Reading the interface of a minibinder for a Cellulomonas PASTA domain-containing protein

The starting design is a 69-residue minibinder that lays its first and fourth helices against a largely helical patch of the target, a PASTA domain-containing protein from Cellulomonas. Every structure and binding effect described here is a computed prediction, and nothing has been measured.

Target sequence: MTMHGRTMLLSLVVLVGGVGVARPELAELPLRVAAPAYDAVTQSSVRNLAMALRSYGLDAGSVDGVTVEELAGWGWVPQDTTAVTIWVGGEEFRVVAQDVRPGASAFEYTTVGTDGGPGQLGLSAARVEDPLPGVTIRPLTGS

Starting binder sequence: ERYDDRKLRKIITIYRDLFYDIDDDEADEVLDFLKNTGDKERFIDYLEYLFKKTGSALAFAMLRVVKRQ

Folding the sequences together gives this model.
């Protein structure tokens, strides 16, 4: 980051931070690159969800029948602004999540086809336009 | 006083698999503490401190497992 870019970024953060302290509602103003920011949050949420699912599955012997309440018990709290779909089958699962705001990317984590190895996190082709926020859990197709 | 650390070690592996590119130091620290303590209550105190300080997903999952033993 150059001195000019760092100064500009710090000025923006200080301005938003300072206004946010005096006027908390303004601290929520979007940054210049808001979509990358909420995409980073979505990716973090997918990692936490995968952690919760794998931990639950280790403890219960299967992810079949998992509920949002049980996932919260394993440390994953869904965000108001995300649409999340979870497919479960035995010890395997697939997650697709996206922020519902315009410009957001969808992210995917899957254990399917990894033969018990590490899952893969990445951009998802399953992005939808204008999703409704919420969590959907369904069985893996073909199980 | 002694607890079964097999499941706890598996949770550490799960965490490493998911977070290897953004947080690698925490898993090593937790594993080191696990290896060097046989005291369940001291390990719980450590995990509670870690979770309270950082919101650690690793600490949270491990607390759930270790407290149920």
């Amino acid at each position: 980051m150059t001195m000019h870019g760092r100064t500009m970024l710090l000025s923006l953060v200080v301005l938003v931070g300072g206004v946010g302290v005096a006027r908390p509602e303004l601290a929520e103003l979007p940054l210049r690159v808001a979509a990358p920011a909420y995409d980073a949050v979505t990716q973090s949420s997918v990692r936490n969800l995968a952690m919760a699912l794998r931990s639950y599955g280790l403890d219960a012997g299967s992810v079949d029948g998992v509920t949002v309440e049980e996932l919260a018990g394993w440390g994953w709290v869904p965000q108001d602004t995300t649409a999340v779909t979870i497919w479960v089958g035995g010890e395997e699962f697939r997650v697709v999540a996206q922020d519902v705001r315009p410009g957001a990317s969808a992210f995917e984590y899957t254990t399917v086809g990894t033969d018990g190895g590490p899952g893969q996190l990445g951009l998802s082709a399953a992005r939808v336009e204008d999703p409704l926020p919420g969590v959907t859990i369904r069985p893996l197709t073909g199980s | 006083e002694r607890y079964d650390d097999r499941k706890l070690r598996k949770i550490i592996t799960i965490y490493r698999d998911l977070f290897y590119d953004i947080d690698d130091d925490e898993a090593d620290e937790v594993l080191d503490f696990l290896k060097n303590t046989g005291d369940k209550e001291r390990f719980i105190d450590y995990l509670e401190y870690l979770f309270k300080k950082t919101g650690s997903a690793l600490a949270f999952a491990m607390l759930r497992v270790v407290k149920r033993q």

On binder helix 1, K10, I14 and Y15 rest against the target's L58, R54 and M51, respectively. Binder L18 nestles among target A50, M51 and Y109, while binder F19, D21 and I22 gather around target R47. On helix 4, binder F60, A61, R64 and V65 surround target W74. Binder K7 and R68 form salt bridges with target D59. Every swap below is in the binder, and each trial is compared with the running best, initially the starting design.

1. Problem: What does Y15F/L58E do, with one swap in each of helices 1 and 4? Solution: It is predicted to weaken binding greatly, and the binder can no longer be placed reliably. Binder Y15 lies against target M51, which binder L58 only grazes. The pair removes a hydroxyl and brings a negative charge near that nonpolar methionine, but either swap could be responsible.

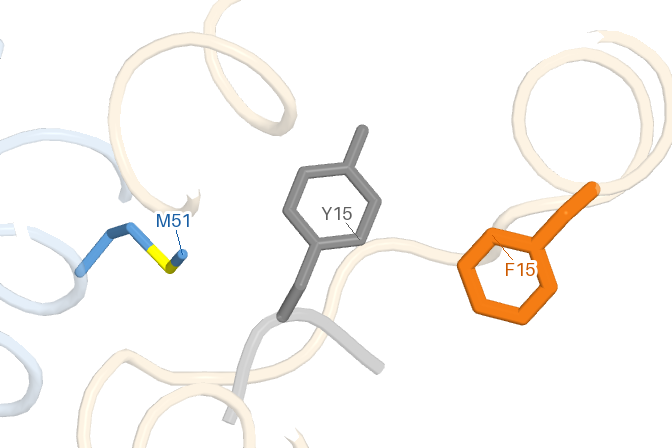
Y15F beside target M51, with the old side chain in gray, the new one in orange and target residues in blue. In every panel, a dashed line is a polar contact in that particular model; some don't hold up in repeat predictions, and the text doesn't count them.

2. Problem: How does I11V, in helix 1, compare? Solution: The modelled interaction gets weaker. Binder I11 brushes target M51, S55 and L58. Valine, one carbon smaller, no longer reaches S55, and binder A61 also loses its contact with target W74. Even a lightly touching side chain may help seat the helices.

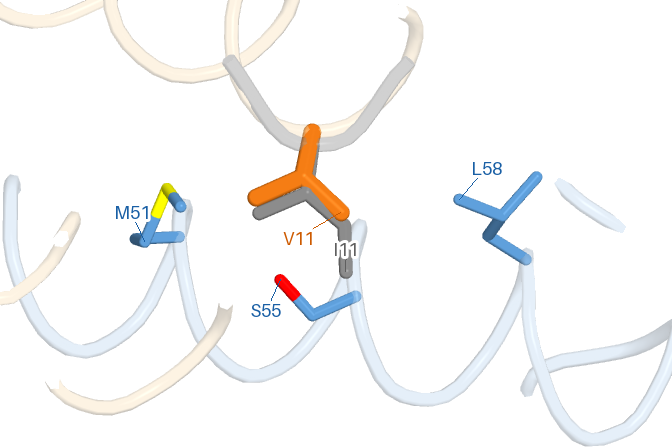
I11V with target M51, S55 and L58.

3. Problem: What follows from Y15H/D17E, both in helix 1? Solution: The pair is predicted to weaken binding. Binder H15 still meets target M51, and E17 keeps the contact with target P118 while adding a salt bridge to target R54. However, binder I22 leaves target R47. The smaller, more polar histidine may cover the methionine less well, though the swaps cannot be judged separately. A new salt bridge does not guarantee a gain.

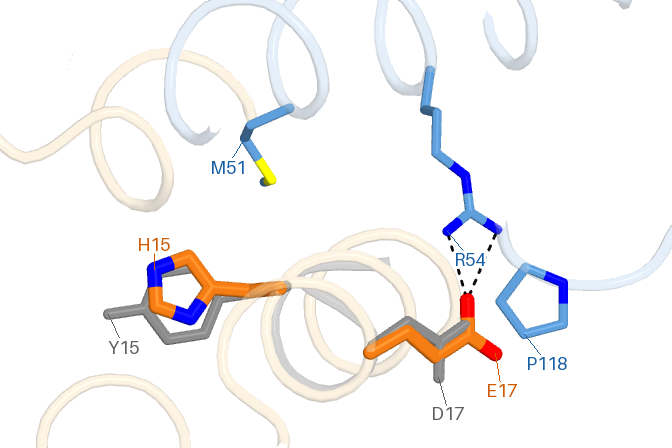
Y15H/D17E with target M51, R54 and P118.

4. Problem: Where does Y15I/L18D leave the design? Solution: The modelled interaction gets much weaker, with no dependable bound arrangement. Binder Y15 loses the ring that lies on target M51, and a carboxylate replaces the leucine tucked among target A50, M51 and Y109. Burying a charge there would probably be costly, but the two swaps are confounded.

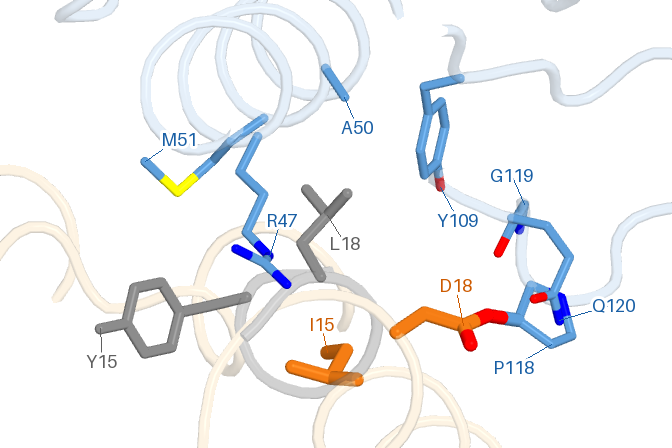
Y15I/L18D near target R47, A50, M51 and Y109.

5. Problem: What about L18W on its own? Solution: Predicted binding weakens. Binder L18 fits against target A50, M51 and Y109 and makes a hydrogen bond to target R47 that involves the backbone. With tryptophan the binder adopts a different pose, the new ring meeting target R54, F93, Y109, T111, G117 and P118. The indole seems too bulky for the original niche, and its new neighbours do not compensate.

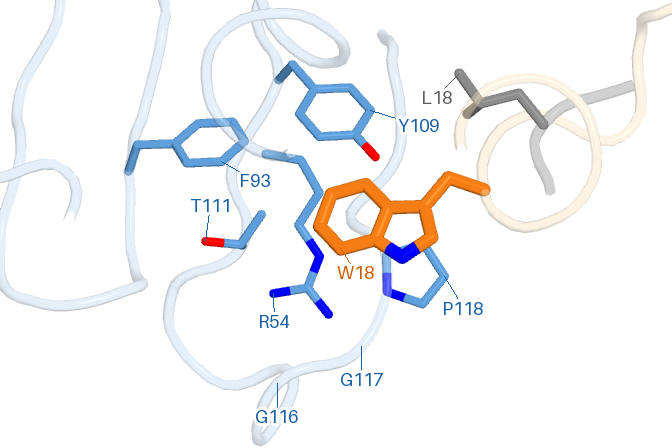
L18W with target R54, F93, Y109, T111 and P118.

6. Problem: And L18A, at the same position? Solution: This swap is predicted to weaken binding severely, leaving the pose uncertain. A lone methyl group presumably cannot fill the space that leucine occupies among target A50, M51 and Y109. Together with trial 5, this suggests that the site needs a nonpolar side chain of intermediate size.

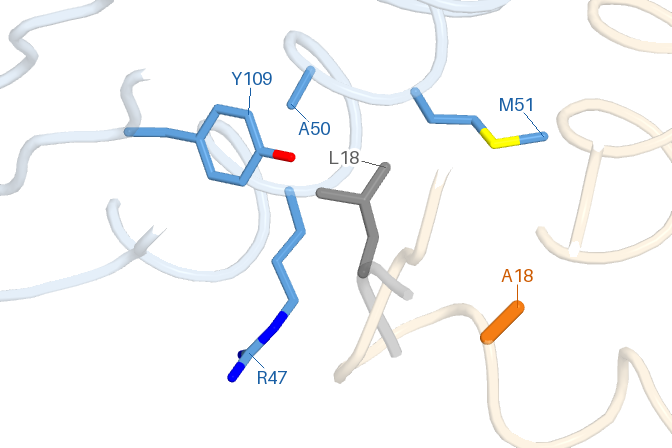
L18A near target R47, A50, M51 and Y109.

7. Problem: What happens with I14S/L18Y, a turn apart on helix 1? Solution: The modelled interaction becomes far weaker, and no convincing complex emerges. Binder I14 lies along target R54, whose hydrocarbon stem suits a nonpolar partner. Serine offers little such surface, while tyrosine puts a large ring in leucine's niche. Both are plausible liabilities, and their shares are unknown.

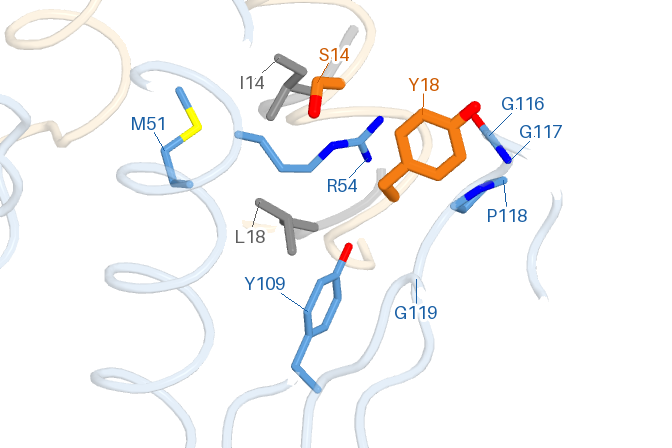
I14S/L18Y near target M51, R54, Y109 and P118.

8. Problem: How does I14A/A57S fare, across helices 1 and 4? Solution: It is predicted to weaken binding. Binder A14 still touches target R54, and S57, like the alanine it replaces, only skims target N48 and M51. The partners are unchanged, so they do not explain the result. Reduced nonpolar surface at position 14 is one possibility, but neither swap is tested alone.

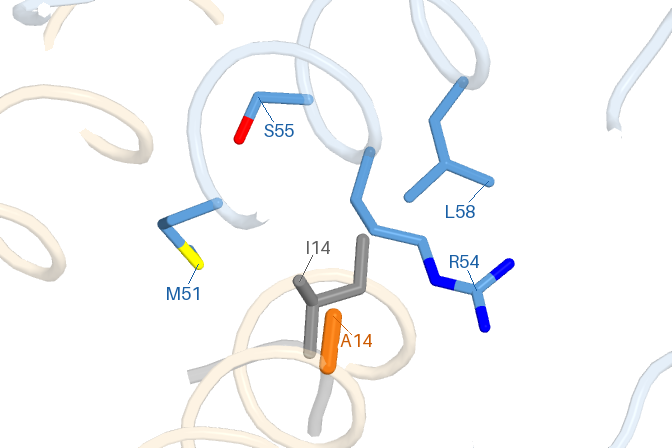
I14A with target M51, R54, S55 and L58.

9. Problem: What is the effect of F19Y, in helix 1? Solution: The swap is predicted to strengthen binding, and this variant becomes the running best. Binder F19 leans on target R47. Tyrosine keeps that contact, adds one with target M51 and forms a hydrogen bond to target N48. The likely advantage is that the ring is preserved while its new hydroxyl finds a polar partner.

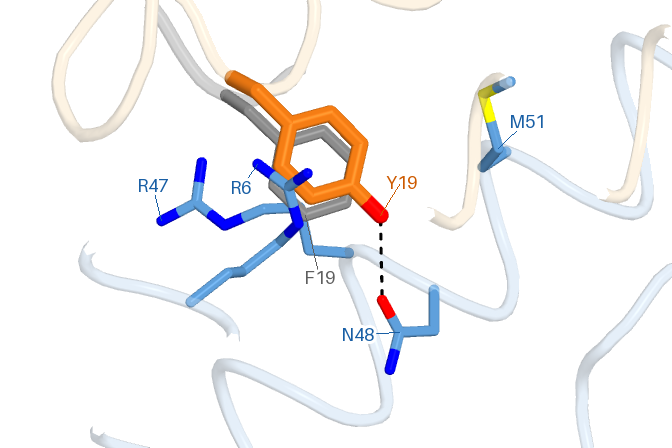
F19Y with target R47, N48 and M51.

10. Problem: What does A57H/F60T do in helix 4? Solution: The modelled interaction gets stronger, so both swaps join F19Y in the running best. Where binder A57 only grazes target M51, histidine reaches target N48 and hydrogen-bonds to the backbone of target G75. Binder T60 keeps phenylalanine's contact with target W74 but gives up G73 and G75. Binder K7 also trades its contact with target L58 for a hydrogen bond to the backbone of target D59. The smaller threonine may make room for histidine beside G75, but the credit belongs to the pair.

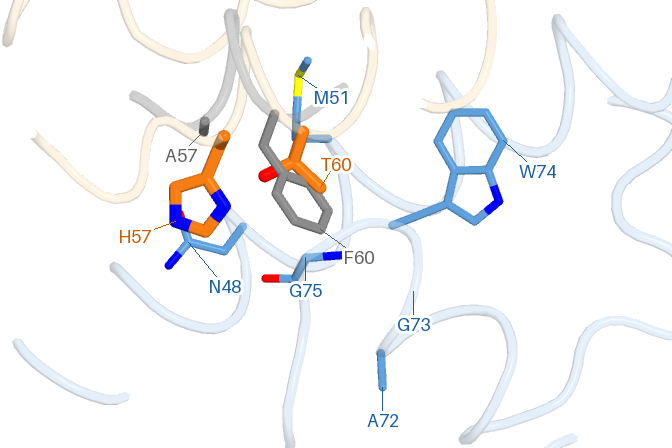
A57H/F60T with target N48, M51, G73, W74 and G75.

11. Problem: How does the new running best respond to K7D/A61F? Solution: Predicted binding falls sharply, and the binder's placement becomes unreliable. Binder K7 holds target D59 through a salt bridge and a hydrogen bond, whereas aspartate would face it with a like charge. Phenylalanine also adds considerable bulk where binder A61 meets target W74. Repulsion, crowding or both could be at work.

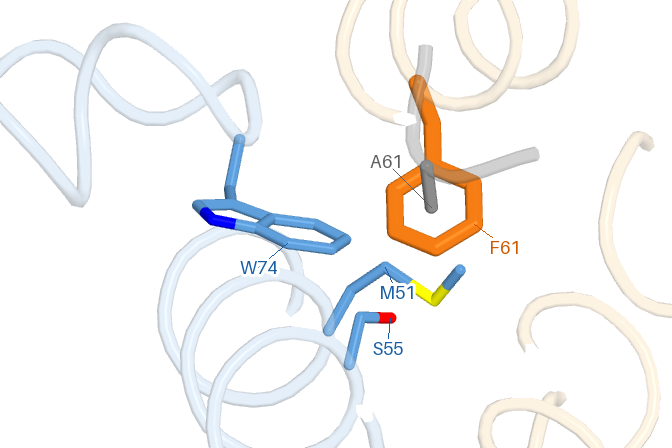
A61F near target M51, S55 and W74.

12. Problem: What does T37R, in a binder loop, change? Solution: The modelled interaction stays about the same, and the running best stands. Neither threonine nor arginine makes lasting contact with the target, so the added positive charge appears to have no partner there.

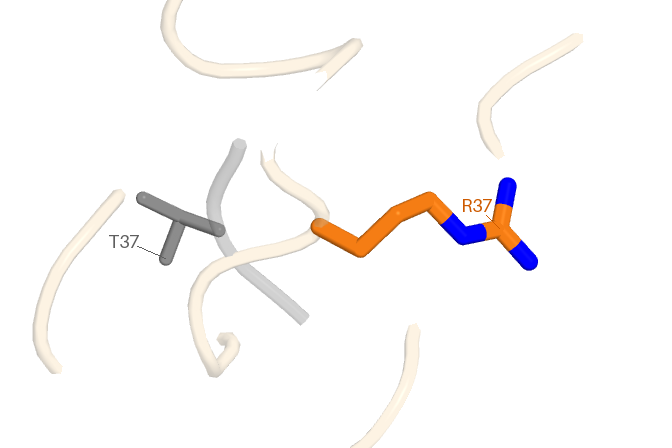
T37R, with no target residue close enough to be drawn.

13. Problem: What comes of A61V alone, in helix 4? Solution: It is predicted to weaken binding. Binder A61 touches target W74, and valine extends that reach to target M51 and S55. Elsewhere, binder K7 and H57 gain some packing, but K7 loses its hydrogen bond to the target D59 backbone and binder T60 loses target W74. The branched side chain probably nudges the helices out of their fit, despite touching more of the target.

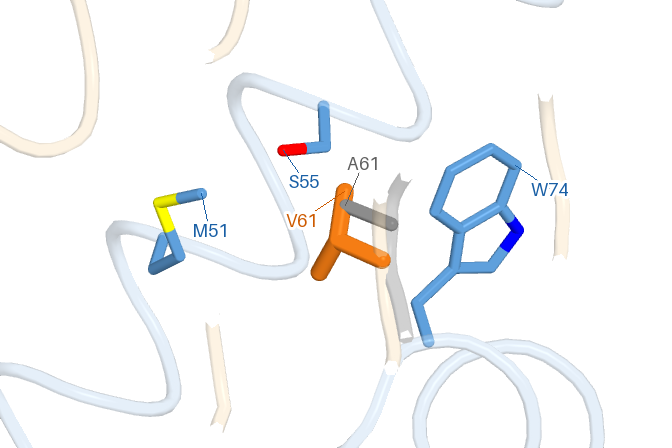
A61V with target M51, S55 and W74.

14. Problem: How do the neighbouring swaps L18F/Y19I play out? Solution: The modelled interaction weakens drastically, although the complex retains no trustworthy pose to inspect. Phenylalanine brings a rigid ring to leucine's niche beside target A50, M51 and Y109. Isoleucine lacks both the ring that binder Y19 lays on target R47 and M51 and the hydroxyl for target N48. Either change could contribute.

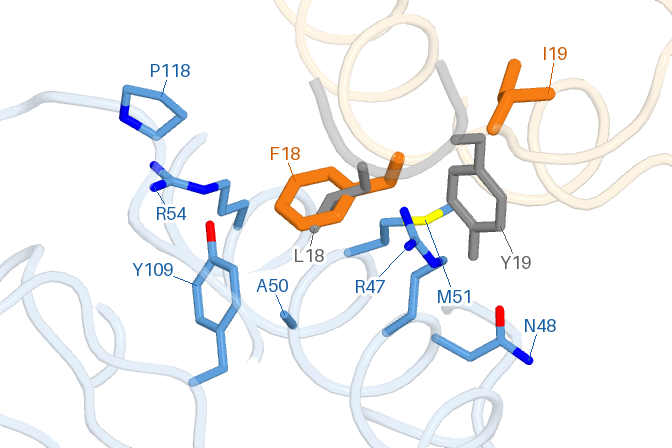
L18F/Y19I near target R47, N48, A50, M51 and Y109.

15. Problem: What does T13D do in helix 1? Solution: Predicted binding is essentially unchanged, and the swap is not kept. Although position 13 belongs to a helix that meets the target, neither threonine nor aspartate engages the target consistently, which probably explains the tolerance.

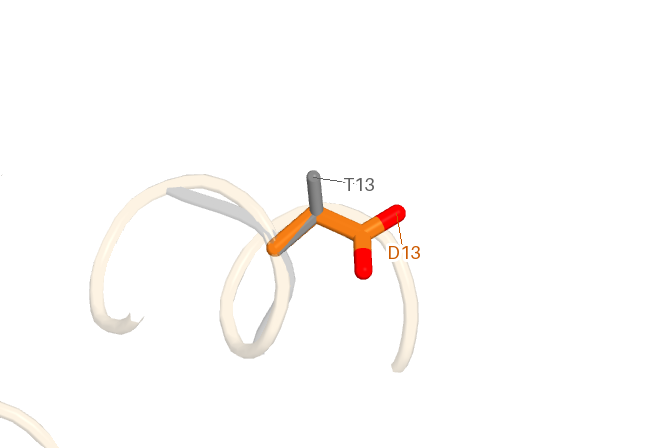
T13D, with no target residue near enough to be shown.

16. Problem: What is the result of Y15W/Y46L, in helices 1 and 3? Solution: The pair is predicted to weaken binding heavily, and the binder finds no well-defined position. Tryptophan enlarges the ring that rests on target M51. Binder Y46 has no persistent target contact, so any effect of replacing it would probably act through the binder's own fold. The trial cannot distinguish these causes.

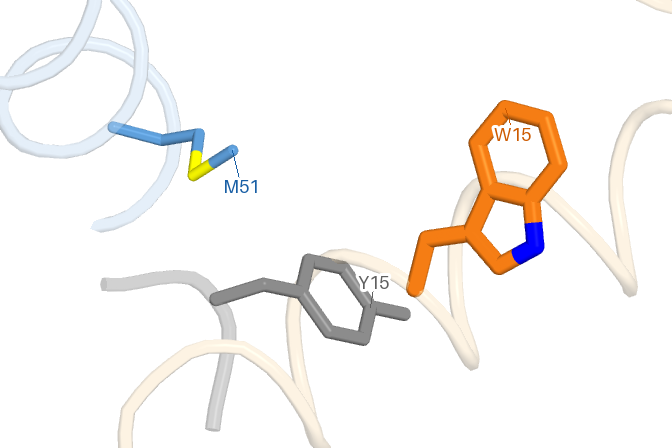
Y15W beside target M51.

17. Problem: What about Y15F/R64Y, in helices 1 and 4? Solution: The modelled interaction gets far weaker, with the bound geometry left in doubt. In the running best, binder R64 lies against target G73 and W74 and forms a salt bridge with target E70, which tyrosine cannot make. Binder Y15, against target M51, loses its hydroxyl. Y15F also features in trial 1, which casts suspicion on it, but it is never tested alone.

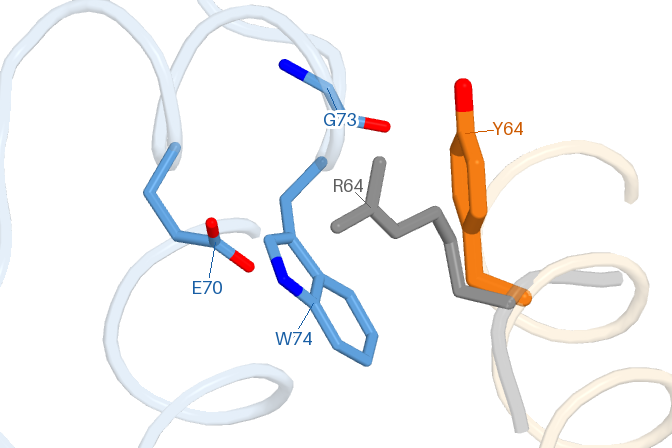
R64Y near target E70, G73 and W74.

18. Problem: How does V65L, in helix 4, perform? Solution: Weaker binding is predicted. Leucine touches target D59 and W74 just as valine does, and helix 1 gains some packing against target R47, S55 and L58. Yet binder K7 loses its salt bridge and hydrogen bond to target D59, and binder D17 loses the salt bridge it makes with target R54 in the running best. The longer side chain seems to shift the binder at the expense of these polar links.

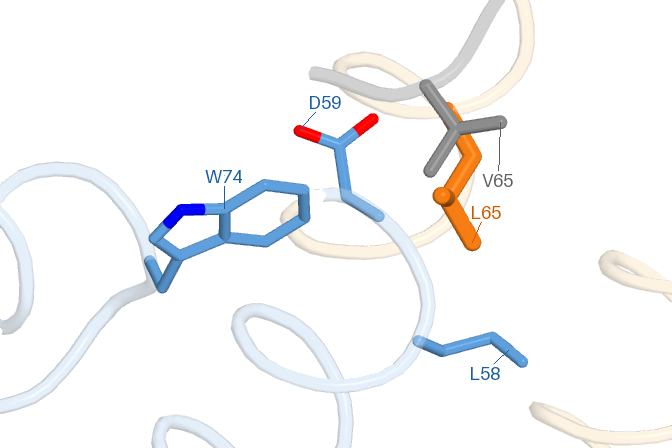
V65L with target L58, D59 and W74.

19. Problem: What does D17W/A61V do, across helices 1 and 4? Solution: It is predicted to weaken binding greatly. Binder W17 lies against target R54, G117 and P118 but cannot form aspartate's salt bridge to R54. Binder V61 adds target M51 to its W74 contact. As in trial 13, binder H57 gains contacts while K7 loses its hydrogen bond and T60 leaves target W74. Because A61V alone costs less, D17W probably adds a penalty, perhaps through the lost charge pairing.

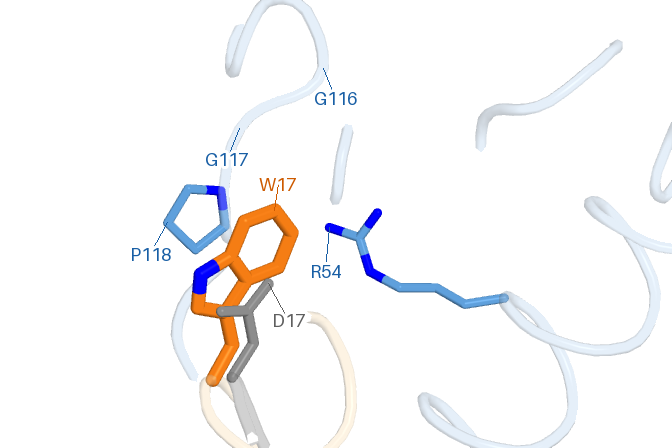
D17W with target R54, G116, G117 and P118.

The best design overall comes from trial 10 and carries F19Y/A57H/F60T. It is predicted to bind far more strongly than the starting design, and its interface is modelled with confidence.

Final binder sequence: ERYDDRKLRKIITIYRDLYYDIDDDEADEVLDFLKNTGDKERFIDYLEYLFKKTGSHLATAMLRVVKRQ

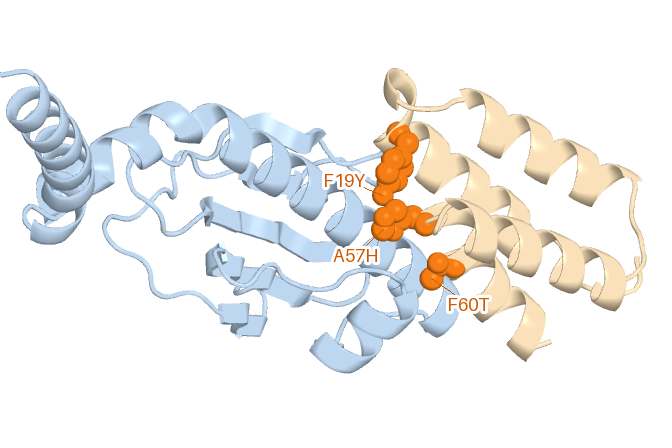
The whole final complex, with the target in pale blue, the binder in pale orange and the side chains that differ from the start as orange spheres.

What, then, does this target want? On binder helix 1, the predictions favor a medium-sized nonpolar side chain, leucine, at position 18 against target A50, M51 and Y109. They favor tyrosine at 19, with its ring on target R47 and M51 and a hydrogen bond to N48, and isoleucine over valine at 11. Binder I14 and Y15 look worth keeping against target R54 and M51, although they are only ever changed in pairs of swaps.

On helix 4, the predictions favor H57 together with T60, reaching the target's G75 backbone and W74, and compact side chains beside W74: alanine at 61 and valine at 65. Around this core, the favored design matches charges, with binder K7 facing target D59, D17 facing R54, D21 facing R47, R64 facing E70, and R68 facing D59 and E70. Binder positions 13 and 37 tolerate the charges tried. The changes to avoid, on these predictions, are much larger or smaller side chains at 18, extra bulk at 61 or 65, and added packing that comes at the cost of the salt bridges.